An exposed β-strand poses two chemical problems for a binder: its backbone needs hydrogen-bond partners, and the charged and nonpolar side chains around it need compatible neighbours as water is displaced. The site here is such a strand on a sporulation protein from Bacillaceae, and the sequence shown may be just one domain of that protein.

Target sequence: MLLRKYMSLNGVGSAMIDLTLPKDHYRKGEKLSGKFHINGGIVDQLLTKIECQLVMIYENGKKEEIIDTRIVAITHALETEEKDMYSFVYQIPDDLPGEHAGARYLFRTKLKFEEGQDSVDEDYVTIQ

Starting minibinder, 90 residues: NNLNIYIPLTKKDAEEVFEEIKEELKEIFKEDKGVKFVPTLIEHKDKPTLQFLFENLSDENLAEVLKAILEVLGDEEYKIEIFNLGGEEQ

The binder's second strand pairs with the target, with Pro39, Leu41 and Glu43 making backbone hydrogen bonds to target Ala73, Ile71 and Thr69. All structures and binding effects here are computed, not measured. Each mutant edits the binder and is compared with the reference, the best design up to that point.

## Mutant 1: I42E

Ile42, on the pairing strand, rests against target Arg70. Glutamate is predicted to impair binding severely, and no reliable pose emerges. Although a salt bridge looks possible, losing a nonpolar, strand-favouring side chain probably costs more than the charge offers.

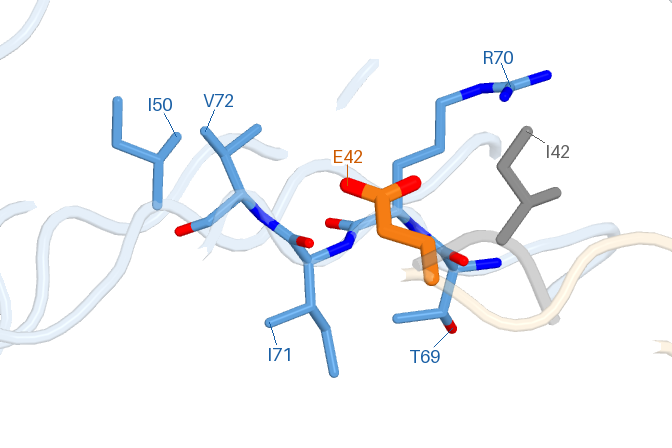
I42E overlaid on the earlier pose near target Arg70 and Val72, with the old side chain gray, the new one orange and target residues blue. Here and below, any dashes link polar atoms that lie close in one sampled model; the text follows the consensus of the predictions, so the two can differ.

## Mutant 2: L85F

The binder's loop residue Leu85 only grazes target Val89. Computed binding goes down with phenylalanine, and the binder's placement becomes uncertain. The ring may be too bulky, though so slight a contact explains little.

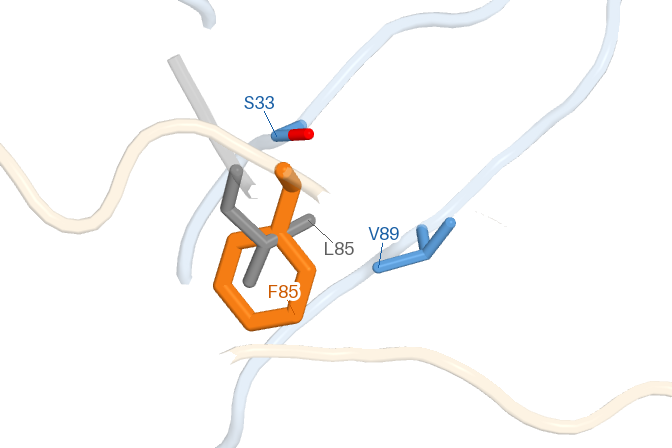
L85F overlaid on the earlier pose, with target Ser33 and Val89.

## Mutant 3: H44R

His44 ends the pairing strand, touching target Asp68 and Pro93 and hydrogen-bonding to target Asp95 and the Ile67 backbone. Arginine is predicted to improve binding, and H44R enters the reference.

Arg44 keeps the packing, gives up the backbone bond and forms a salt bridge with target Asp95, which binder Lys45 relinquishes. Binder Pro39 also gains packing against target Ala73. A long, reliably positive side chain probably suits this acidic patch better than histidine.

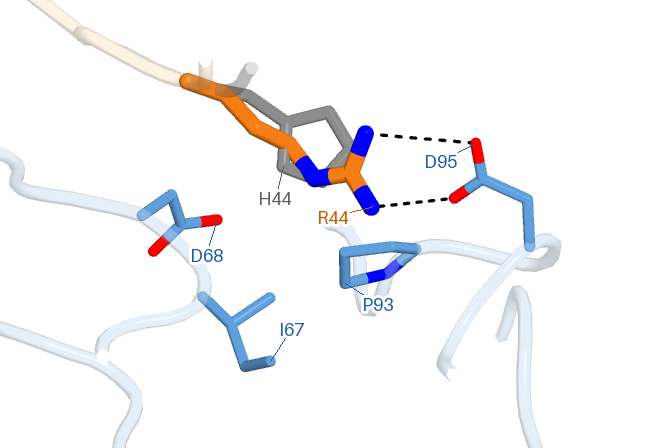
H44R among target Ile67, Asp68, Pro93 and Asp95.

## Mutant 4: Q51F

In the reference, Gln51 on the third strand hydrogen-bonds to target Arg70 and the backbone of target Val89. Computed binding drops sharply with phenylalanine, leaving no dependable pose. The ring can make neither bond and may crowd the interface.

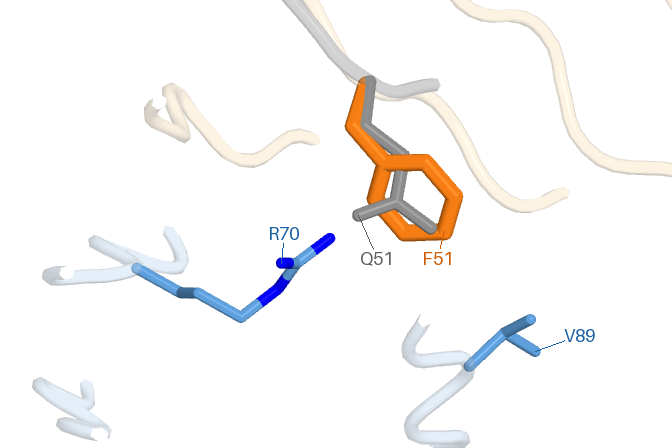
Q51F overlaid on the earlier pose, with target Arg70 and Val89.

## Mutant 5: T40Y/N61Q

Thr40 on the pairing strand touches target Arg70 and Val72, while Asn61 in the second helix has no lasting target contact. The pair is predicted to impair binding greatly, and the complex cannot be placed with confidence. Crowding by tyrosine is plausible, but this mutant does not separate the edits.

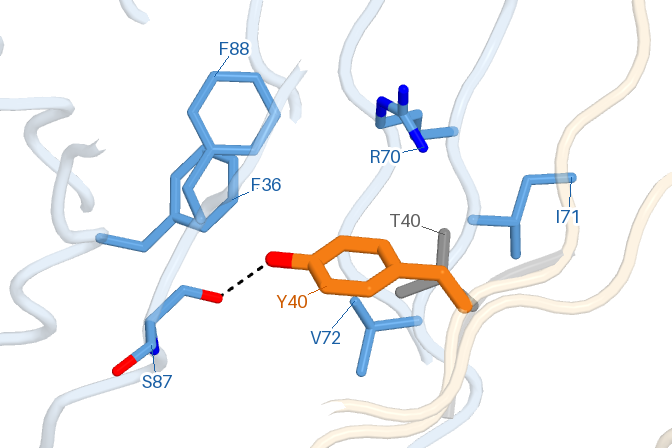
T40Y with nearby target residues, including Arg70, Val72 and Ser87.

## Mutant 6: T40F

Thr40, against target Arg70 and Val72, now changes alone. Computed binding falls steeply, with no trustworthy pose. Both aromatic substitutions are consistent with a tight space that suits a small, β-branched residue.

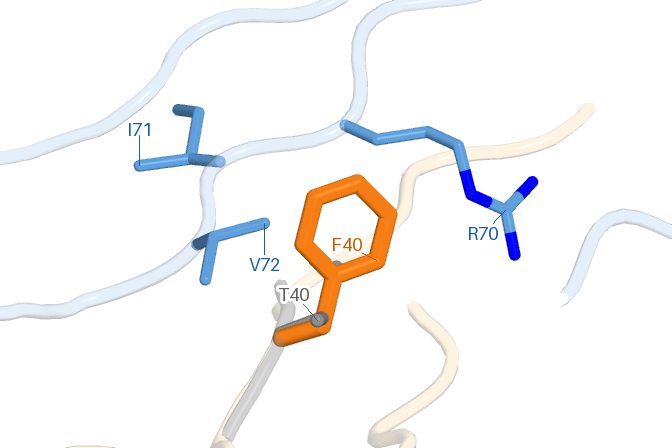
T40F overlaid on the earlier pose, beside target Arg70, Ile71 and Val72.

## Mutant 7: E43L

Glu43 pairs through its backbone with target Thr69. With leucine, computed binding goes up, and the edit is carried forward. The backbone bond is unchanged, so the gain may come from placing a nonpolar side chain instead of a charge near target Thr69 and Ile71.

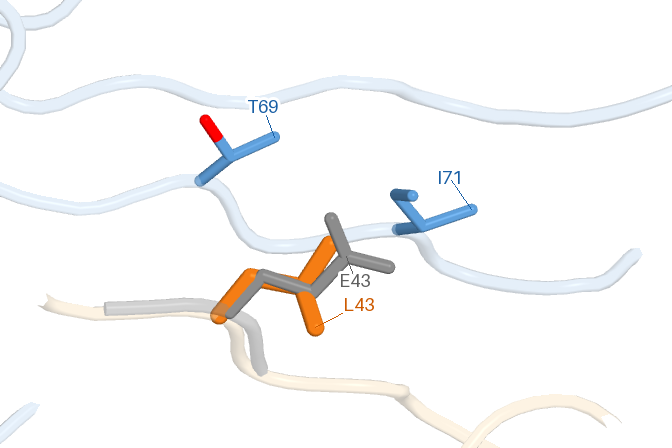
E43L beside target Thr69 and Ile71.

## Mutant 8: K22V/L53S

Lys22 in the first helix brushes target Ala73, and Leu53 on the third strand lies against target Ser87 and Val89. Together the edits are predicted to improve binding, and both join the reference.

The binder shifts: Val22 settles onto target Ala73, while Ser53 has no persistent partner. Binder Lys26 and Phe37 now meet target Thr75, and binder Leu41 packs against target Ile71. Trading third-strand contact for packing on the helix side seems favourable, though neither edit can be credited alone.

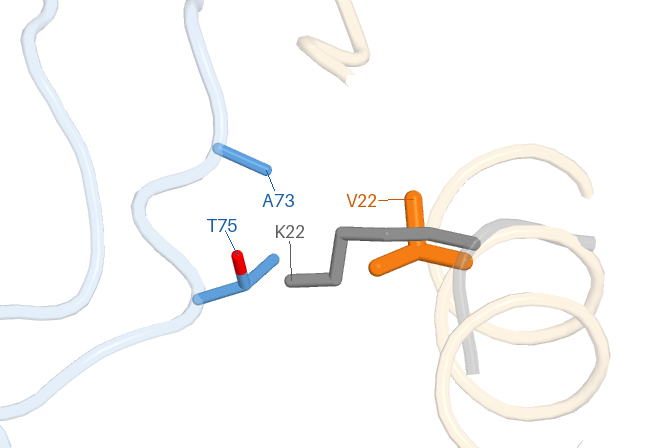
K22V near target Ala73 and Thr75, with the old binder overlaid on the new pose.

## Mutant 9: P48A

Pro48, on the third strand, makes no sustained contact with the target. Alanine raises computed binding and is kept. It makes no such contact either, so contacts do not explain the gain; replacing proline may let the strand adopt a more regular shape.

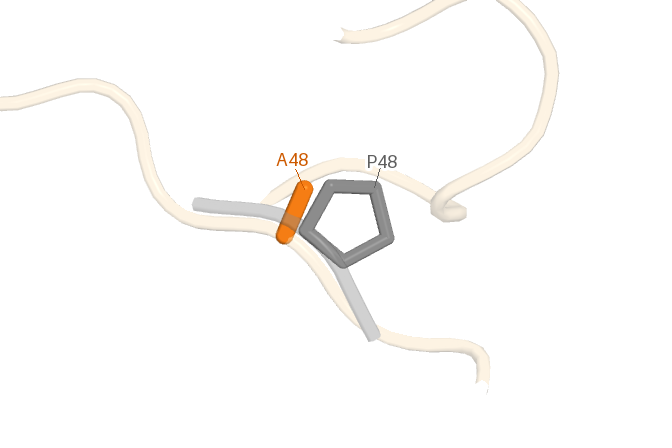
P48A, with no target residue close enough to draw.

## Mutant 10: F18G

Phe18 in the first helix leans on target Ala73. Glycine is predicted to impair binding heavily. That contact disappears and the pose moves: binder Val22 leaves target Ala73, and binder Lys26 and Phe37 leave target Thr75, although Arg44 picks up target Ile67. Removing the ring probably leaves a gap, and glycine may also loosen the helix.

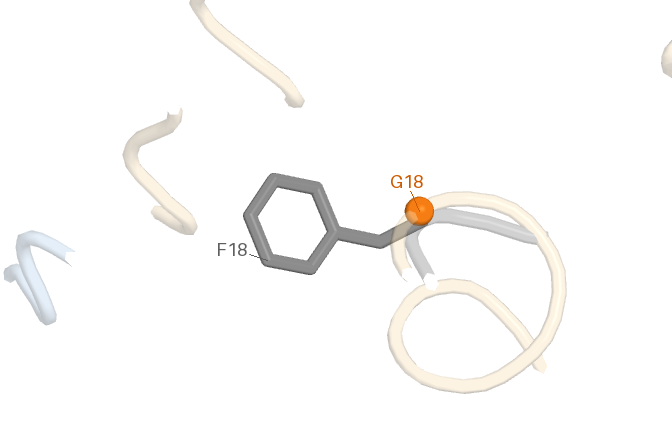
F18G, with the old binder overlaid on the new pose and no target residue in range.

## Mutant 11: D13N/N61Q

Neither Asp13, in a loop, nor Asn61, in the second helix, engages the target steadily. Computed binding is essentially unchanged, and the reference stands. The new residues also lack target partners, and a salt bridge appears between binder Glu19 and target Lys49 without evident benefit. The tolerance of N61Q here points toward T40Y as the problem in mutant 5.

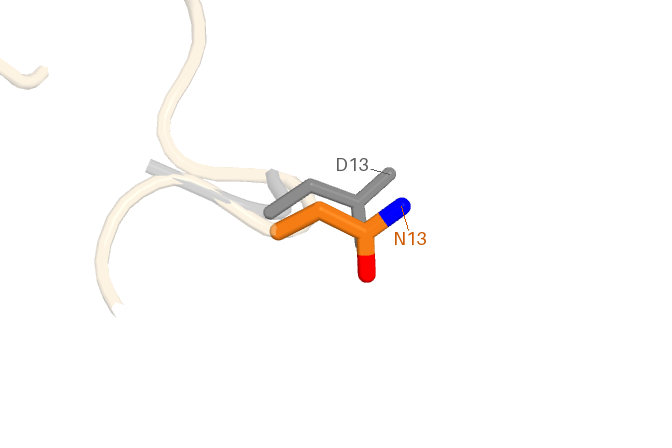
D13N, with no target residue near enough to show.

## Mutant 12: P8H

Pro8 sits in the first strand without a regular target partner. Histidine sends computed binding far down. It gains no contact, while binder Lys26 and Phe37 lose target Thr75 and binder Val38 loses target Tyr86. The effect is presumably indirect, through the binder's own packing.

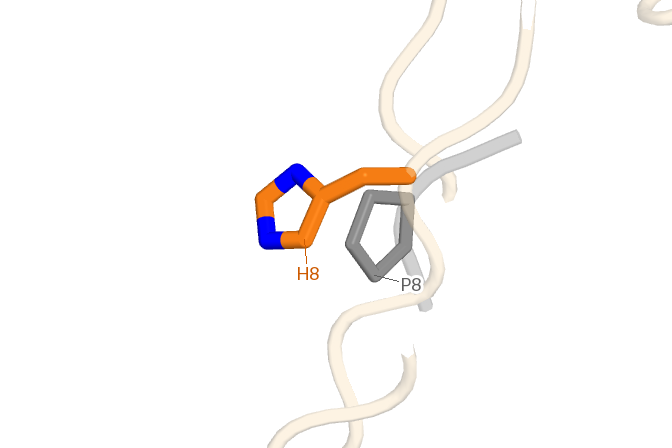
P8H, with no target residue within drawing distance.

## Mutant 13: T10S

Thr10, also in the first strand, has no stable target contact. Serine is predicted to impair binding strongly. Ser10 remains unengaged, but binder Val22, Lys26 and Phe37 lose their packing on target Ala73 and Thr75. Lys26 hydrogen-bonds to Thr75 instead, and binder Thr40 gains contact with target Val72. Threonine's branch may help hold the fold that presents these residues.

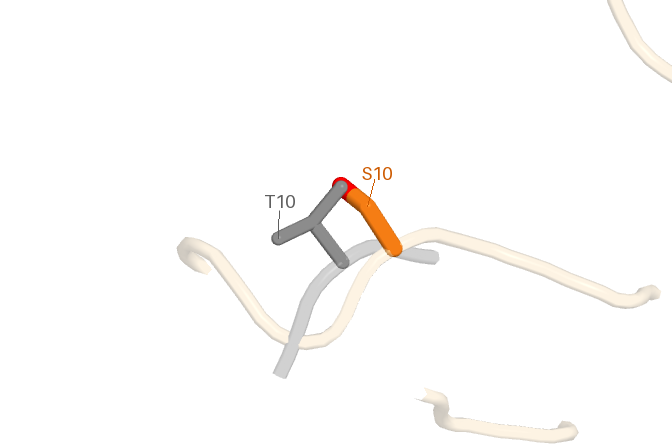
T10S, with no target residue close enough to appear.

## Mutant 14: Q51Y

In the current reference, Gln51 only skims target Arg70. Computed binding goes down sharply with tyrosine. Tyr51 finds no steady partner, and binder Lys26, Phe37 and Pro39 stop packing on target Thr75, though Lys26 gains a hydrogen bond to it. With Q51F, this suggests that aromatic bulk fits poorly here even when glutamine contributes little directly.

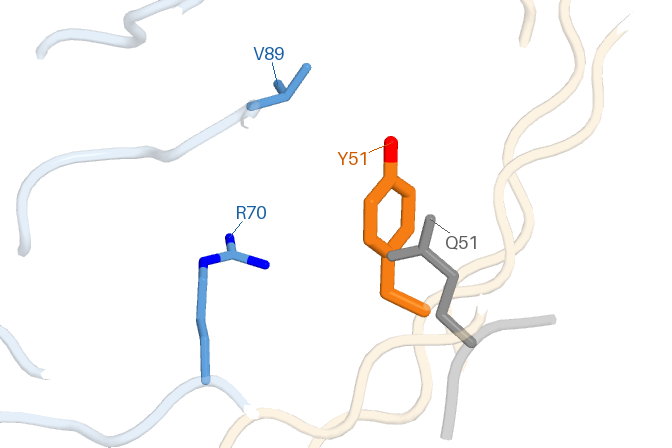
Q51Y near target Arg70 and Val89.

## Mutant 15: F18V

Phe18, resting on target Ala73, becomes a smaller hydrophobic residue. The predicted loss of binding is large. Val18 does not keep the contact, and binder Val22, Lys26 and Phe37 lose their packing on target Ala73 and Thr75. As with glycine, the likely deficit is the ring's reach and volume.

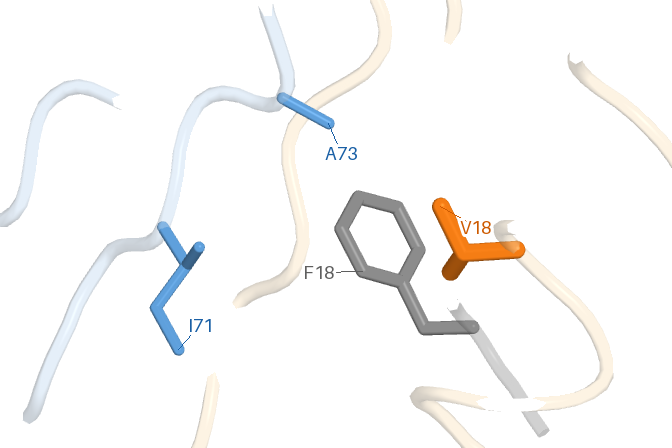
F18V with target Ile71 and Ala73.

## Mutant 16: R44L

Arg44 now forms salt bridges with target Asp68 and Asp95 and lies against Asp68 and Pro93. Leucine is predicted to impair binding severely, and no convincing pose remains. A nonpolar side chain cannot pair with the carboxylates, which may explain why arginine fares best of the residues tried here.

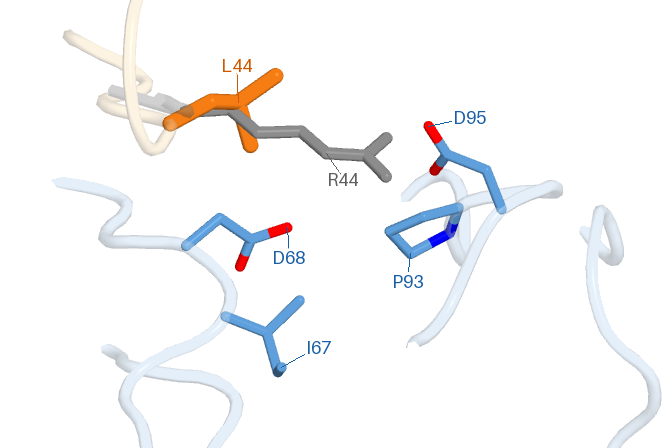
R44L among target Ile67, Asp68, Pro93 and Asp95.

## Mutant 17: L9M/Y78F

Leu9 in the first strand and Tyr78 in a loop both lack lasting target contacts. Computed binding stays about level, and neither edit is kept. The replacements do not engage the target either, and probably preserve the fold through their similar size and character.

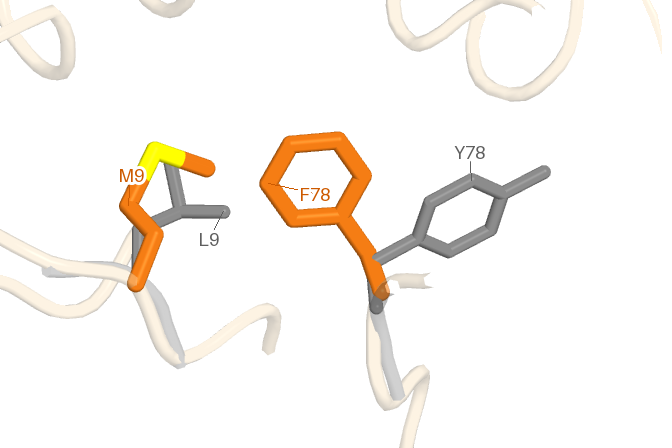
L9M/Y78F, with no target residue in drawing range.

## Mutant 18: P8H/D13N

This mutant combines edits at Pro8 and Asp13, neither a steady contact. Computed binding goes down. Neither new residue engages the target; binder Val22, Lys26 and Phe37 lose their packing on target Ala73 and Thr75, while Lys26 gains a hydrogen bond to Thr75. P8H is the likelier cause given its effect alone, but the contacts do not explain why this loss is milder.

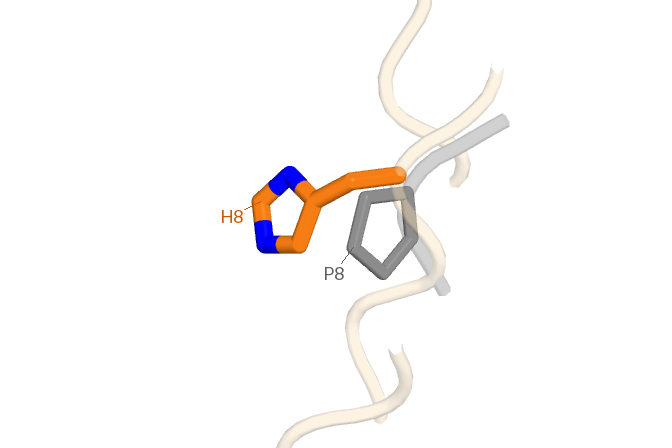
P8H, with no target residue near enough to draw.

## Mutant 19: L3I/D13N

Leu3 in the first strand, like Asp13, has no consistent target partner. The combination is predicted to impair binding greatly. Both positions stay unengaged, and the contacts at target Ala73 and Thr75 change as in mutant 18. Since D13N is tolerated in mutant 11, isoleucine's branching may be disturbing the fold, though L3I is not tested alone.

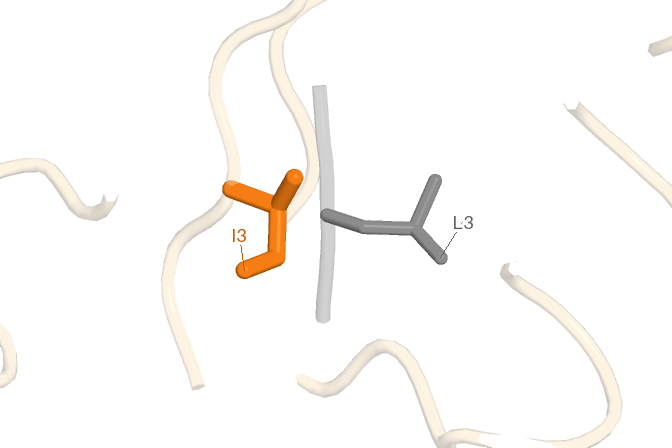
L3I, with no target residue close enough to show.

## The resulting design

The best design is mutant 9, carrying K22V/E43L/H44R/P48A/L53S. Its predicted binding is far better than that of the starting design, and its interface is modelled with confidence.

Final sequence: NNLNIYIPLTKKDAEEVFEEIVEELKEIFKEDKGVKFVPTLILRKDKATLQFSFENLSDENLAEVLKAILEVLGDEEYKIEIFNLGGEEQ

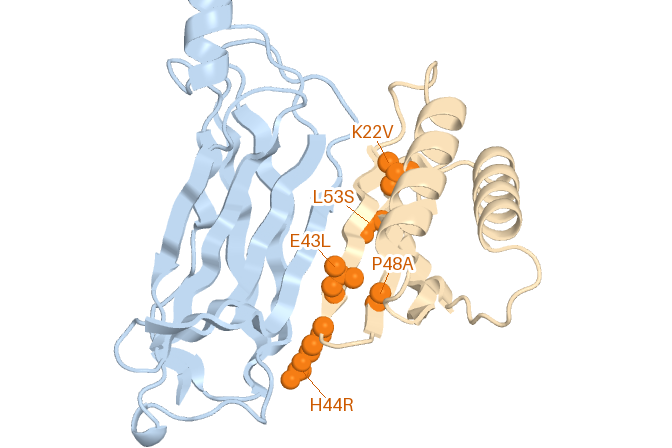
The final complex, with the target pale blue, the binder pale orange and side chains that differ from the start as orange spheres.

The predictions favour a binder strand whose positions 39, 41 and 43 pair with the backbone of target Ala73, Ile71 and Thr69. Leucines at 41 and 43 add nonpolar packing, while β-branched Thr40 and Ile42 lie against target Arg70. At one end, position 44 does best with arginine, which reaches target Asp68 and Asp95.

At the other end, the models favour a large hydrophobic residue at binder position 18, joined on target Ala73 by the compact Val22, which arrives together with Ser53. Binder Lys26, Phe37 and Pro39 surround target Thr75, binder Val38 meets target Tyr86, and binder Glu15 forms a salt bridge with target Lys49.

On the binder, the predictions argue against aromatic rings at 40 or 51, glutamate at 42, leucine at 44, a small residue at 18 and phenylalanine at 85. They also favour keeping Pro8, Thr10 and probably Leu3, which make no steady target contact but appear to support the packing around target Ala73 and Thr75.